User: The target is 5-carboxymethyl-2-hydroxymuconate isomerase from a Gammaproteobacteria bacterium.

Target sequence: MTLLSSNRHEGVLALTAAADAEQIVDALSALPAGILPLREACTQGGFVDESARQISVIDVKRSRDHVAARIGVFFAEVVGGCNCHDDPASSPVYARFDLKFARHSTEVEIHLLPD

Starting nanobody, numbered sequentially along the chain: QVQLVESGGGSVQAGGSLRLSCAASGQNFRILYAGWFRQAPGKEREGVAALKVEGGRTYYADSVKGRFTVSLDNAKNTVYLQMNSLKPEDTALYYCAALVLVRKSETSYIVNAYWGQGTQVTVSA

The predicted pose of the binder on its target:
Amino acid sequence: MTLLSSNRHEGVLALTAAADAEQIVDALSALPAGILPLREACTQGGFVDESARQISVIDVKRSRDHVAARIGVFFAEVVGGCNCHDDPASSPVYARFDLKFARHSTEVEIHLLPD
Amino acid sequence: QVQLVESGGGSVQAGGSLRLSCAASGQNFRILYAGWFRQAPGKEREGVAALKVEGGRTYYADSVKGRFTVSLDNAKNTVYLQMNSLKPEDTALYYCAALVLVRKSETSYIVNAYWGQGTQVTVSA
């Protein structure tokens, strides 16, 4: 489990203010590299290549106090990063995360879902 | 709303070629990103090849780089995977995936990921 905080990036406030799935995607997509915990989904010990980052919302559920959203993220894992034979491999990755936050909160709980 | 249907799988001898197709159908949608993932028995699903429509950048797993080519025909909303120099280790169930912008109303949209049912590729020695 990871916390996204507005102290690290003000864009978290846009995420917690989002009214619908469209605004959630927009807020998440605007976050800079390194904010989302994508490395947790890497399986080859590589580095995250956020140039392939594409976000979708699978489901959104609202209660009186909180919003819970399930998101899907396409990105790429760079393996090796070495000067071996050819260009570094940039393998496609798809991962799902659950988000939980209170509306207009400064923090969002986020955790990786198993395959 | 959007459906992805793979085709083109089958059996082939090592060294052979196959071309997979993934046709997207539906209304009021645009593909943003598309790719191919595969899963062999007893293994986890792995990414094979993908294409980001904006900018046209492609991504390939090391095991297929130079042998496989991903492409998109925007007019047909069809994603292709050209597989050359096939090896027995390429044997797997191949899934198409696409990230799609879907218009919900005149003023709103959603971005969804869609997956096909998979098409089997079998490469014999």

Advisor: Every structure and binding outcome discussed here is computed, not measured.

User: What happens with phenylalanine in place of the binder's Tyr33 and glycine in place of its Glu54?

Advisor: The pair is expected to reduce affinity sharply. Tyr33, in CDR1, rests against the target's Gln54 and Phe74, while Glu54, in CDR2, has no lasting contact. The variant yields no reliable pose. Losing the hydroxyl or loosening CDR2 with glycine could be responsible.

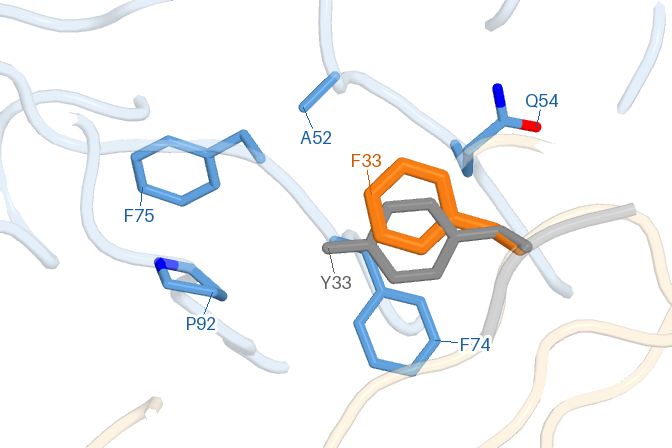
Phenylalanine in place of Tyr33 is overlaid on the earlier pose near the target's Gln54 and Phe74, with the old side chain gray, the new one orange and target residues blue. Here and below, any dashes link polar atoms that lie close in one sampled model; the text follows the consensus of the predictions, so the two can differ.

User: What about tyrosine in place of Lys52 and leucine in place of Tyr59, both in CDR2?

Advisor: The predicted effect is strongly negative. Lys52 hydrogen-bonds to the backbone of the target's Ser51. Tyr59 bonds to the target's Ser51 and Ala52 backbone, and lies against its Ala52, Ala76 and Ser90. Leucine's side chain cannot form such bonds, which may contribute, but no dependable pose emerges.

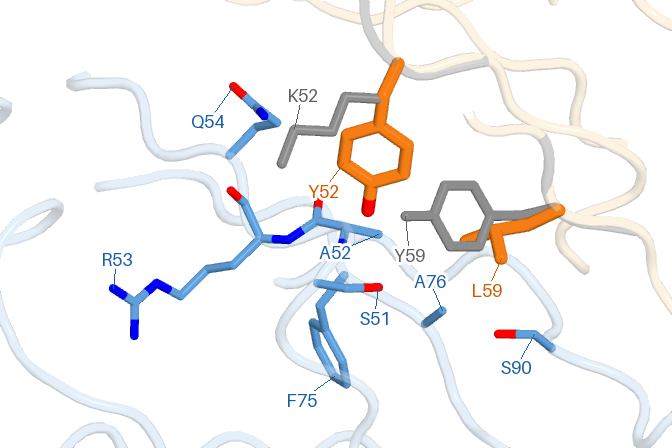
Tyrosine in place of Lys52 and leucine in place of Tyr59 are overlaid near the target's Ser51, Ala52 and Ala76.

User: And serine in place of both Tyr109 and Val111 in CDR3?

Advisor: This is predicted to diminish binding greatly. Tyr109 touches the target's Glu22 and hydrogen-bonds to it and Asp26, while Val111 meets the target's Val25. Small polar serines probably cover this helix poorly, though the variant's placement is too uncertain to tell.

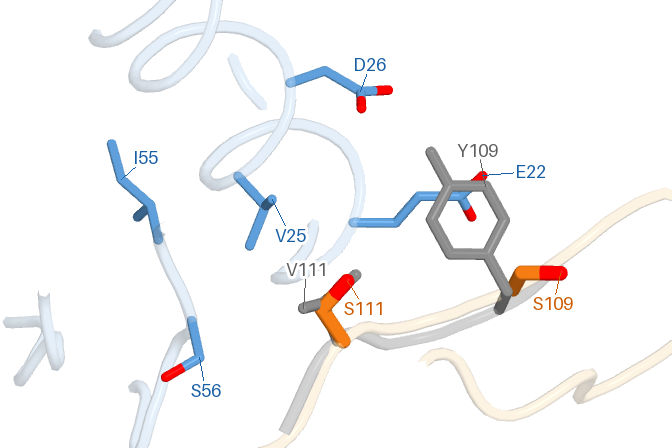
Serines in place of Tyr109 and Val111 are overlaid near the target's Glu22, Val25 and Asp26.

User: How does CDR3 fare with tryptophan in place of Leu99 and arginine in place of Asn112?

Advisor: The modelled interface deteriorates, and the binder adopts a different pose. Leu99 sits against the target's Gln54, Ser56 and Phe74, and Asn112 grazes its Ser56 and Val57. In the variant, Trp99 meets the target's Val12 and Ile35, while Arg112 forms a salt bridge with its Glu107. Tryptophan may be too bulky for the original site.

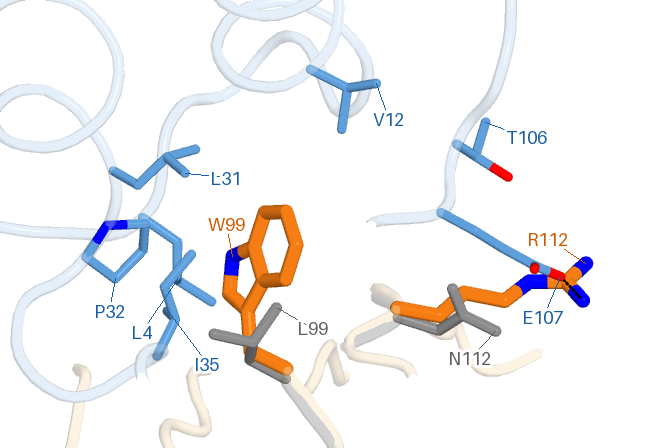
Tryptophan in place of Leu99 and arginine in place of Asn112 appear with the target's Val12, Ile35 and Glu107.

User: Suppose the binder has arginine in place of Tyr59 and glutamine in place of Ser108?

Advisor: That is predicted to be very harmful, and no trustworthy pose remains. Ser108, in CDR3, only brushes the target's Glu22. The likelier cause is trading Tyr59's ring for a flexible, charged chain beside the target's Ala52 and Ala76.

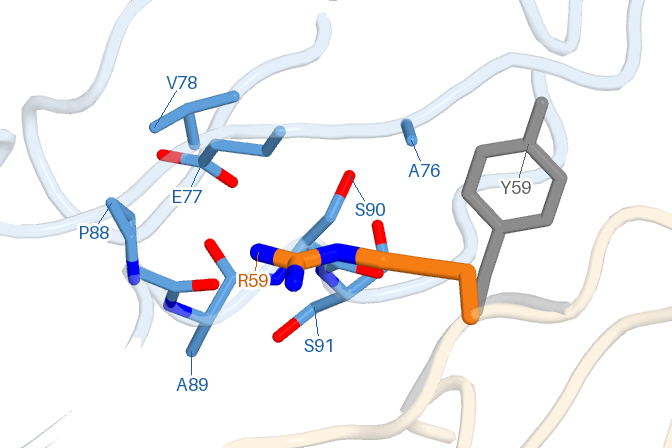
Arginine in place of Tyr59 is overlaid near the target's Ala76, Ala89 and Ser90.

User: What comes of tyrosine in place of Leu32 in CDR1 and threonine in place of Val111?

Advisor: The predicted effect is negative. Tyr32 presses on the target's Gln54, which leucine only skims, but Thr111 gives up the target's Val25 and just grazes its Ile55. The binder's Tyr109 also loses its packing on the target's Glu22 and its bond to Asp26. A salt bridge from the binder's Arg45 to the target's Asp115 appears, apparently without compensating.

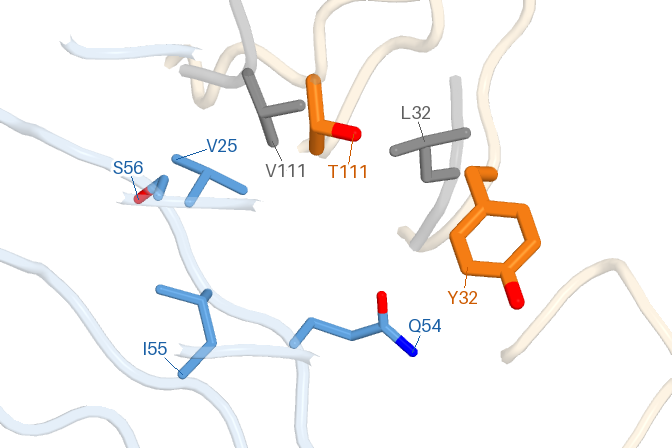
Tyrosine in place of Leu32 and threonine in place of Val111 are shown with the target's Val25, Gln54 and Ile55.

User: How about serine in place of Tyr59 and histidine in place of Tyr109?

Advisor: These replacements are expected to reduce affinity substantially, and the binder cannot be placed with confidence. Serine is probably too short to span the target's Ala52, Ala76 and Ser90, and histidine may not reach its Asp26 as tyrosine does.

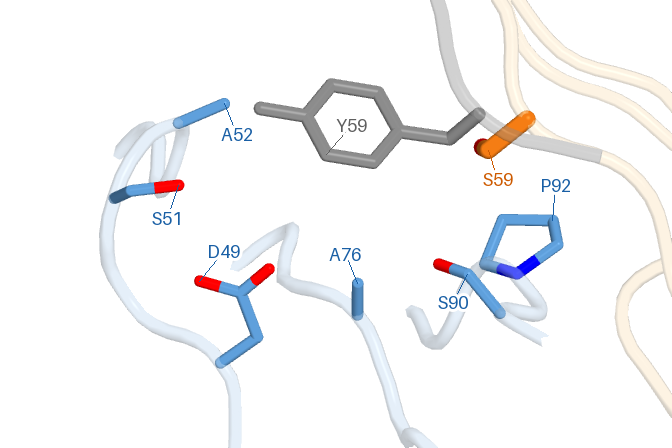
Serine in place of Tyr59 is shown with the target's Ser51, Ala52, Ala76 and Ser90.

User: And leucine in place of Tyr59 with tyrosine in place of Val111?

Advisor: The modelled interface deteriorates badly, leaving no credible pose. Tyr111 might crowd the target's Val25. Still, Leu59 now fares poorly with different partners, which suggests that hydrophobicity alone cannot substitute for Tyr59.

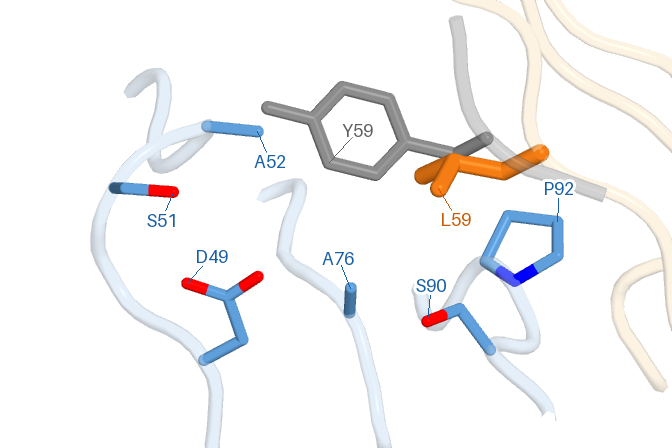
Leucine in place of Tyr59 is shown with the target's Ser51, Ala52, Ala76 and Ser90.

User: What do aspartate in place of Val111 and proline in place of Ala113 do in CDR3?

Advisor: They are expected to enhance affinity, and this variant becomes the running best. Asp111 leaves the target's Val25 and makes a backbone hydrogen bond to its Ser56. Where Ala113 touches only the target's Phe74, Pro113 also reaches Ser56 and Tyr94. Proline may both fit against these aromatic rings and stiffen the loop, though neither replacement is tested alone.

The binder's Asn112 also settles against the target's Ile58. The Arg45 salt bridge and Tyr109 losses seen with Thr111 recur, so they cannot explain the gain by themselves.

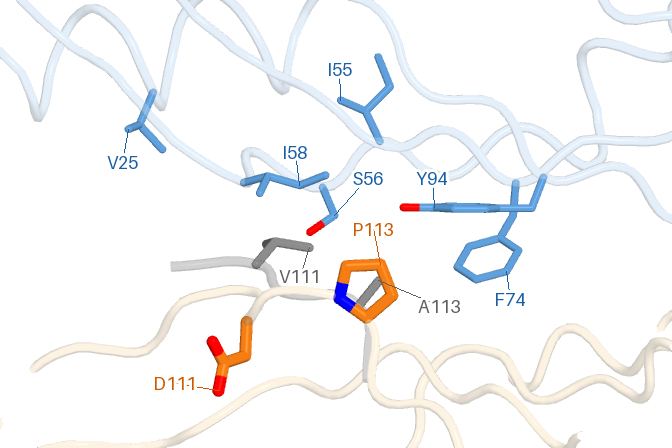
Aspartate in place of Val111 and proline in place of Ala113 appear with the target's Val25, Ser56, Phe74 and Tyr94.

User: Keeping Asp111 and Pro113, what about isoleucine in place of Tyr59 and proline in place of Ala97?

Advisor: This variant is predicted to diminish binding. Pro97, in CDR3, keeps alanine's contact with the target's Phe74. Ile59 retains the target's Ala76 and Ser90, trading Ala52 for Ser91 and Pro92. However, the binder's Tyr60, Lys65 and Asp111 lose their hydrogen bonds to the target's Ser90, Asp87 and Ser56, respectively. The backbone pairing at Tyr60 may depend on the shape of its neighbor.

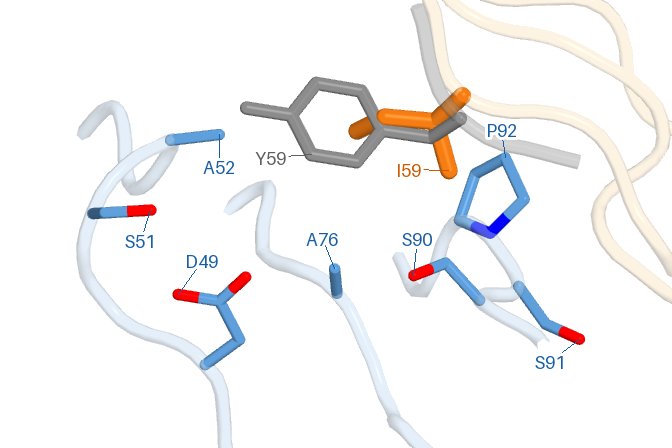
Isoleucine in place of Tyr59 is shown with the target's Ala76, Ser90, Ser91 and Pro92.

User: What if the running best has phenylalanine in place of Tyr33 and tryptophan in place of Asn112?

Advisor: The pair is predicted to be highly harmful, with no reliable pose. Tryptophan could be awkward beside the target's Ile58, where Asn112 sits, but suspicion also returns to the missing hydroxyl near the target's Gln54 and Phe74.

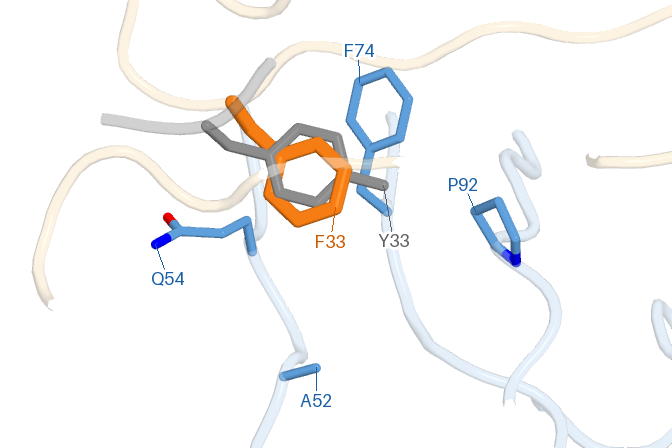
Phenylalanine in place of Tyr33 is shown with the target's Ala52, Gln54, Phe74 and Pro92.

User: And asparagine in place of Tyr33 with glycine in place of Leu99?

Advisor: A large negative effect is predicted, and the binding pose is uncertain. Both original residues lean on the target's Gln54, and Tyr33 also covers its Phe74. Shrinking them together plausibly leaves a gap over these strands.

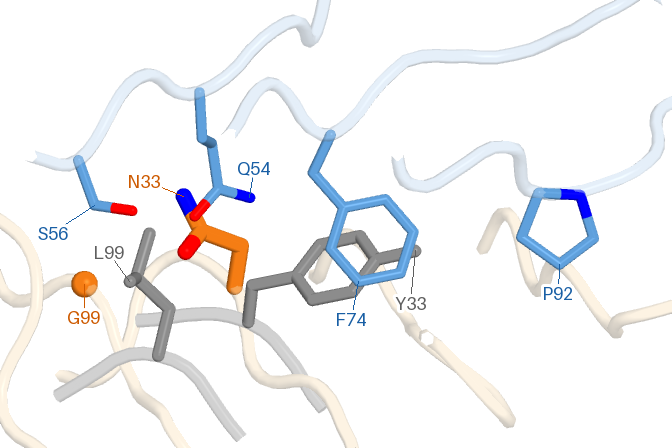
Asparagine in place of Tyr33 and glycine in place of Leu99 appear with the target's Gln54, Ser56 and Phe74.

User: What follows from glutamate in place of Lys52 and tyrosine in place of Asn112?

Advisor: Together they are predicted to boost binding greatly, making this the running best. Glu52 gives up lysine's bond to the target's Ser51 backbone and only skims its Ser51, Ala52 and Gln54. Tyr112 lightly touches the target's Val57 and Ile58. The binder's Tyr59 gains the target's Pro92, but Lys65 and Asp111 lose their bonds to the target's Asp87 and Ser56. These contacts do not explain so large a gain.

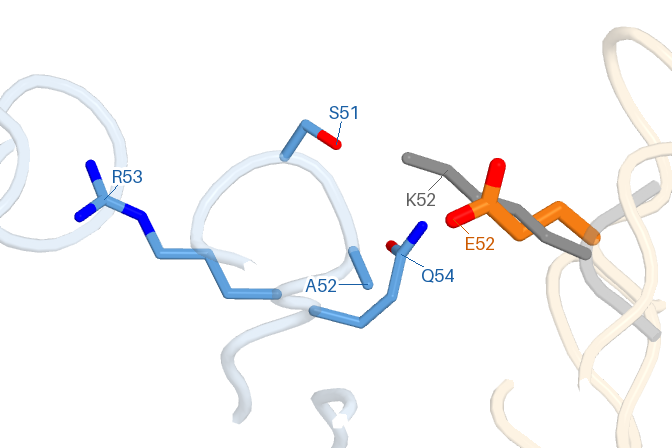
Glutamate in place of Lys52 is shown with the target's Ser51, Ala52, Arg53 and Gln54.

User: With Glu52 and Tyr112 carried forward too, how do phenylalanine in place of Tyr33 and leucine in place of Ile110 fare?

Advisor: The modelled interface deteriorates markedly. Phe33 still lies against the target's Gln54 and Phe74. Leu110, in CDR3, brushes the target's Val25 and Ile55 as isoleucine does, but misses Ser56. The binder's Tyr112 gains packing on the target's Ile58, while Tyr59 and Pro113 slip off the target's Pro92 and Ser56, respectively. Such small shifts hardly account for the drop.

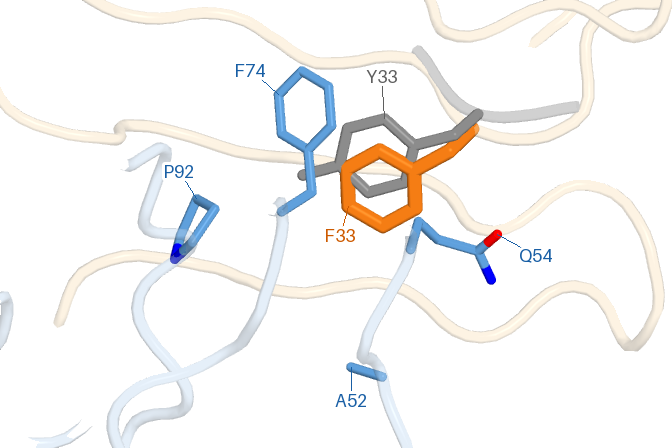
Phenylalanine in place of Tyr33 appears among the target's Ala52, Gln54, Phe74 and Pro92.

User: What about phenylalanine in place of Tyr33 with lysine in place of Glu52?

Advisor: Affinity is expected to fall steeply. Phe33 keeps tyrosine's contacts, and Lys52 regains the bond to the target's Ser51 backbone. Again the binder's Tyr112 packs against the target's Ile58, and Tyr59 leaves the target's Pro92. Every variant with Phe33 so far fares much worse, suggesting that the hydroxyl matters, although it shows no hydrogen bond to the target.

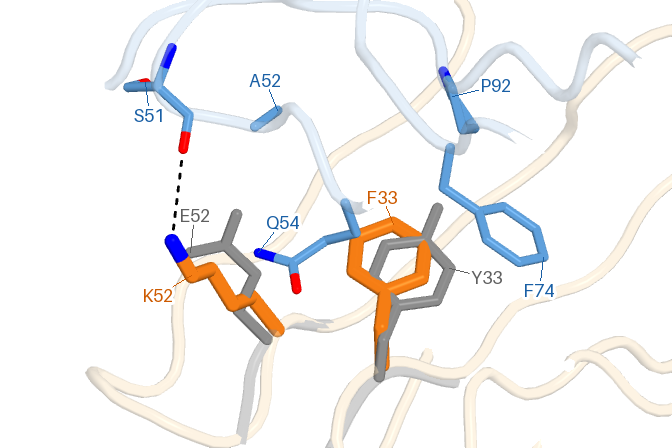
Phenylalanine in place of Tyr33 and lysine in place of Glu52 appear with the target's Ser51, Gln54 and Phe74.

User: And lysine in place of Glu52 with alanine in place of Leu99?

Advisor: This is predicted to be harmless but no real gain, so the running best stands. Lys52 bonds to the backbone of the target's Ser51 and Arg53, and Ala99 keeps leucine's contacts with the target's Gln54 and Phe74. The binder's Leu32, Tyr109 and Ile110 gain contacts, while Tyr59 and Trp115 lose the target's Pro92 and Phe74, respectively. Lysine's acceptability here points toward Phe33 as the previous variant's problem, and perhaps Tyr112 as the source of the earlier gain, though Ala99 could be compensating.

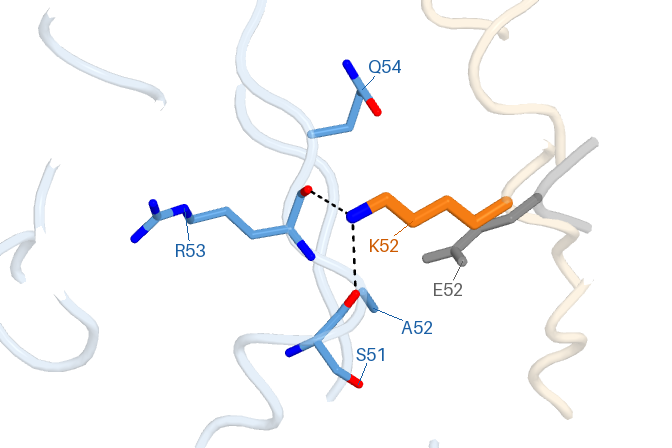
Lysine in place of Glu52 appears with the target's Ser51, Ala52, Arg53 and Gln54.

User: Which design is best overall?

Advisor: The one carrying Glu52, Asp111, Tyr112 and Pro113. It has a confidently modelled interface and is predicted to bind far better than the start.

Its sequence: QVQLVESGGGSVQAGGSLRLSCAASGQNFRILYAGWFRQAPGKEREGVAALEVEGGRTYYADSVKGRFTVSLDNAKNTVYLQMNSLKPEDTALYYCAALVLVRKSETSYIDYPYWGQGTQVTVSA

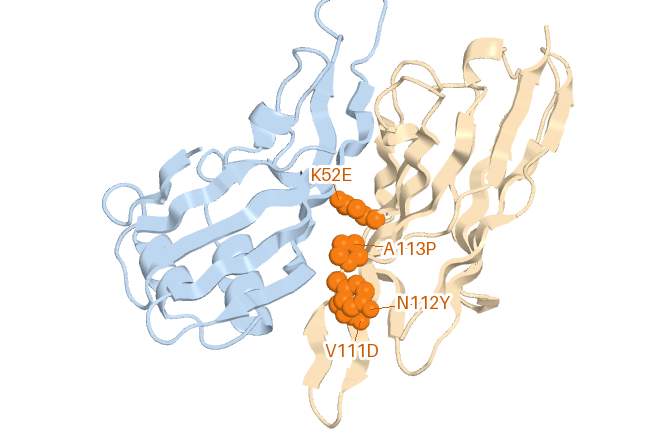
The final complex shows the target in pale blue and the binder in pale orange, with side chains that differ from the start as orange spheres.

User: What does this target want from a binder?

Advisor: The predictions favor aromatic and compact nonpolar side chains over the target's strands. The binder's Tyr33, Phe37, Ala97, Leu99, Pro113 and Trp115 surround the target's Phe74, with Phe37, Pro113 and Trp115 also covering its Tyr94. Alongside, the binder's Tyr59 spans the target's Ala52, Ala76, Ser90 and Pro92. Polar anchors come from the binder's Arg57, salt-bridged to the target's Asp49, and Tyr60, paired backbone to backbone with the target's Ser90.

In the binder, the predictions favor keeping tyrosine at 33 and 59, and adding Asp111 with Pro113 and Glu52 with Tyr112, although lysine at 52 with alanine at 99 does about as well. They disfavor variants that replace Tyr33, even with phenylalanine, replace Tyr59 or Tyr109, or put tryptophan or glycine at 99. Because all replacements come in pairs, these single-position preferences remain inferences.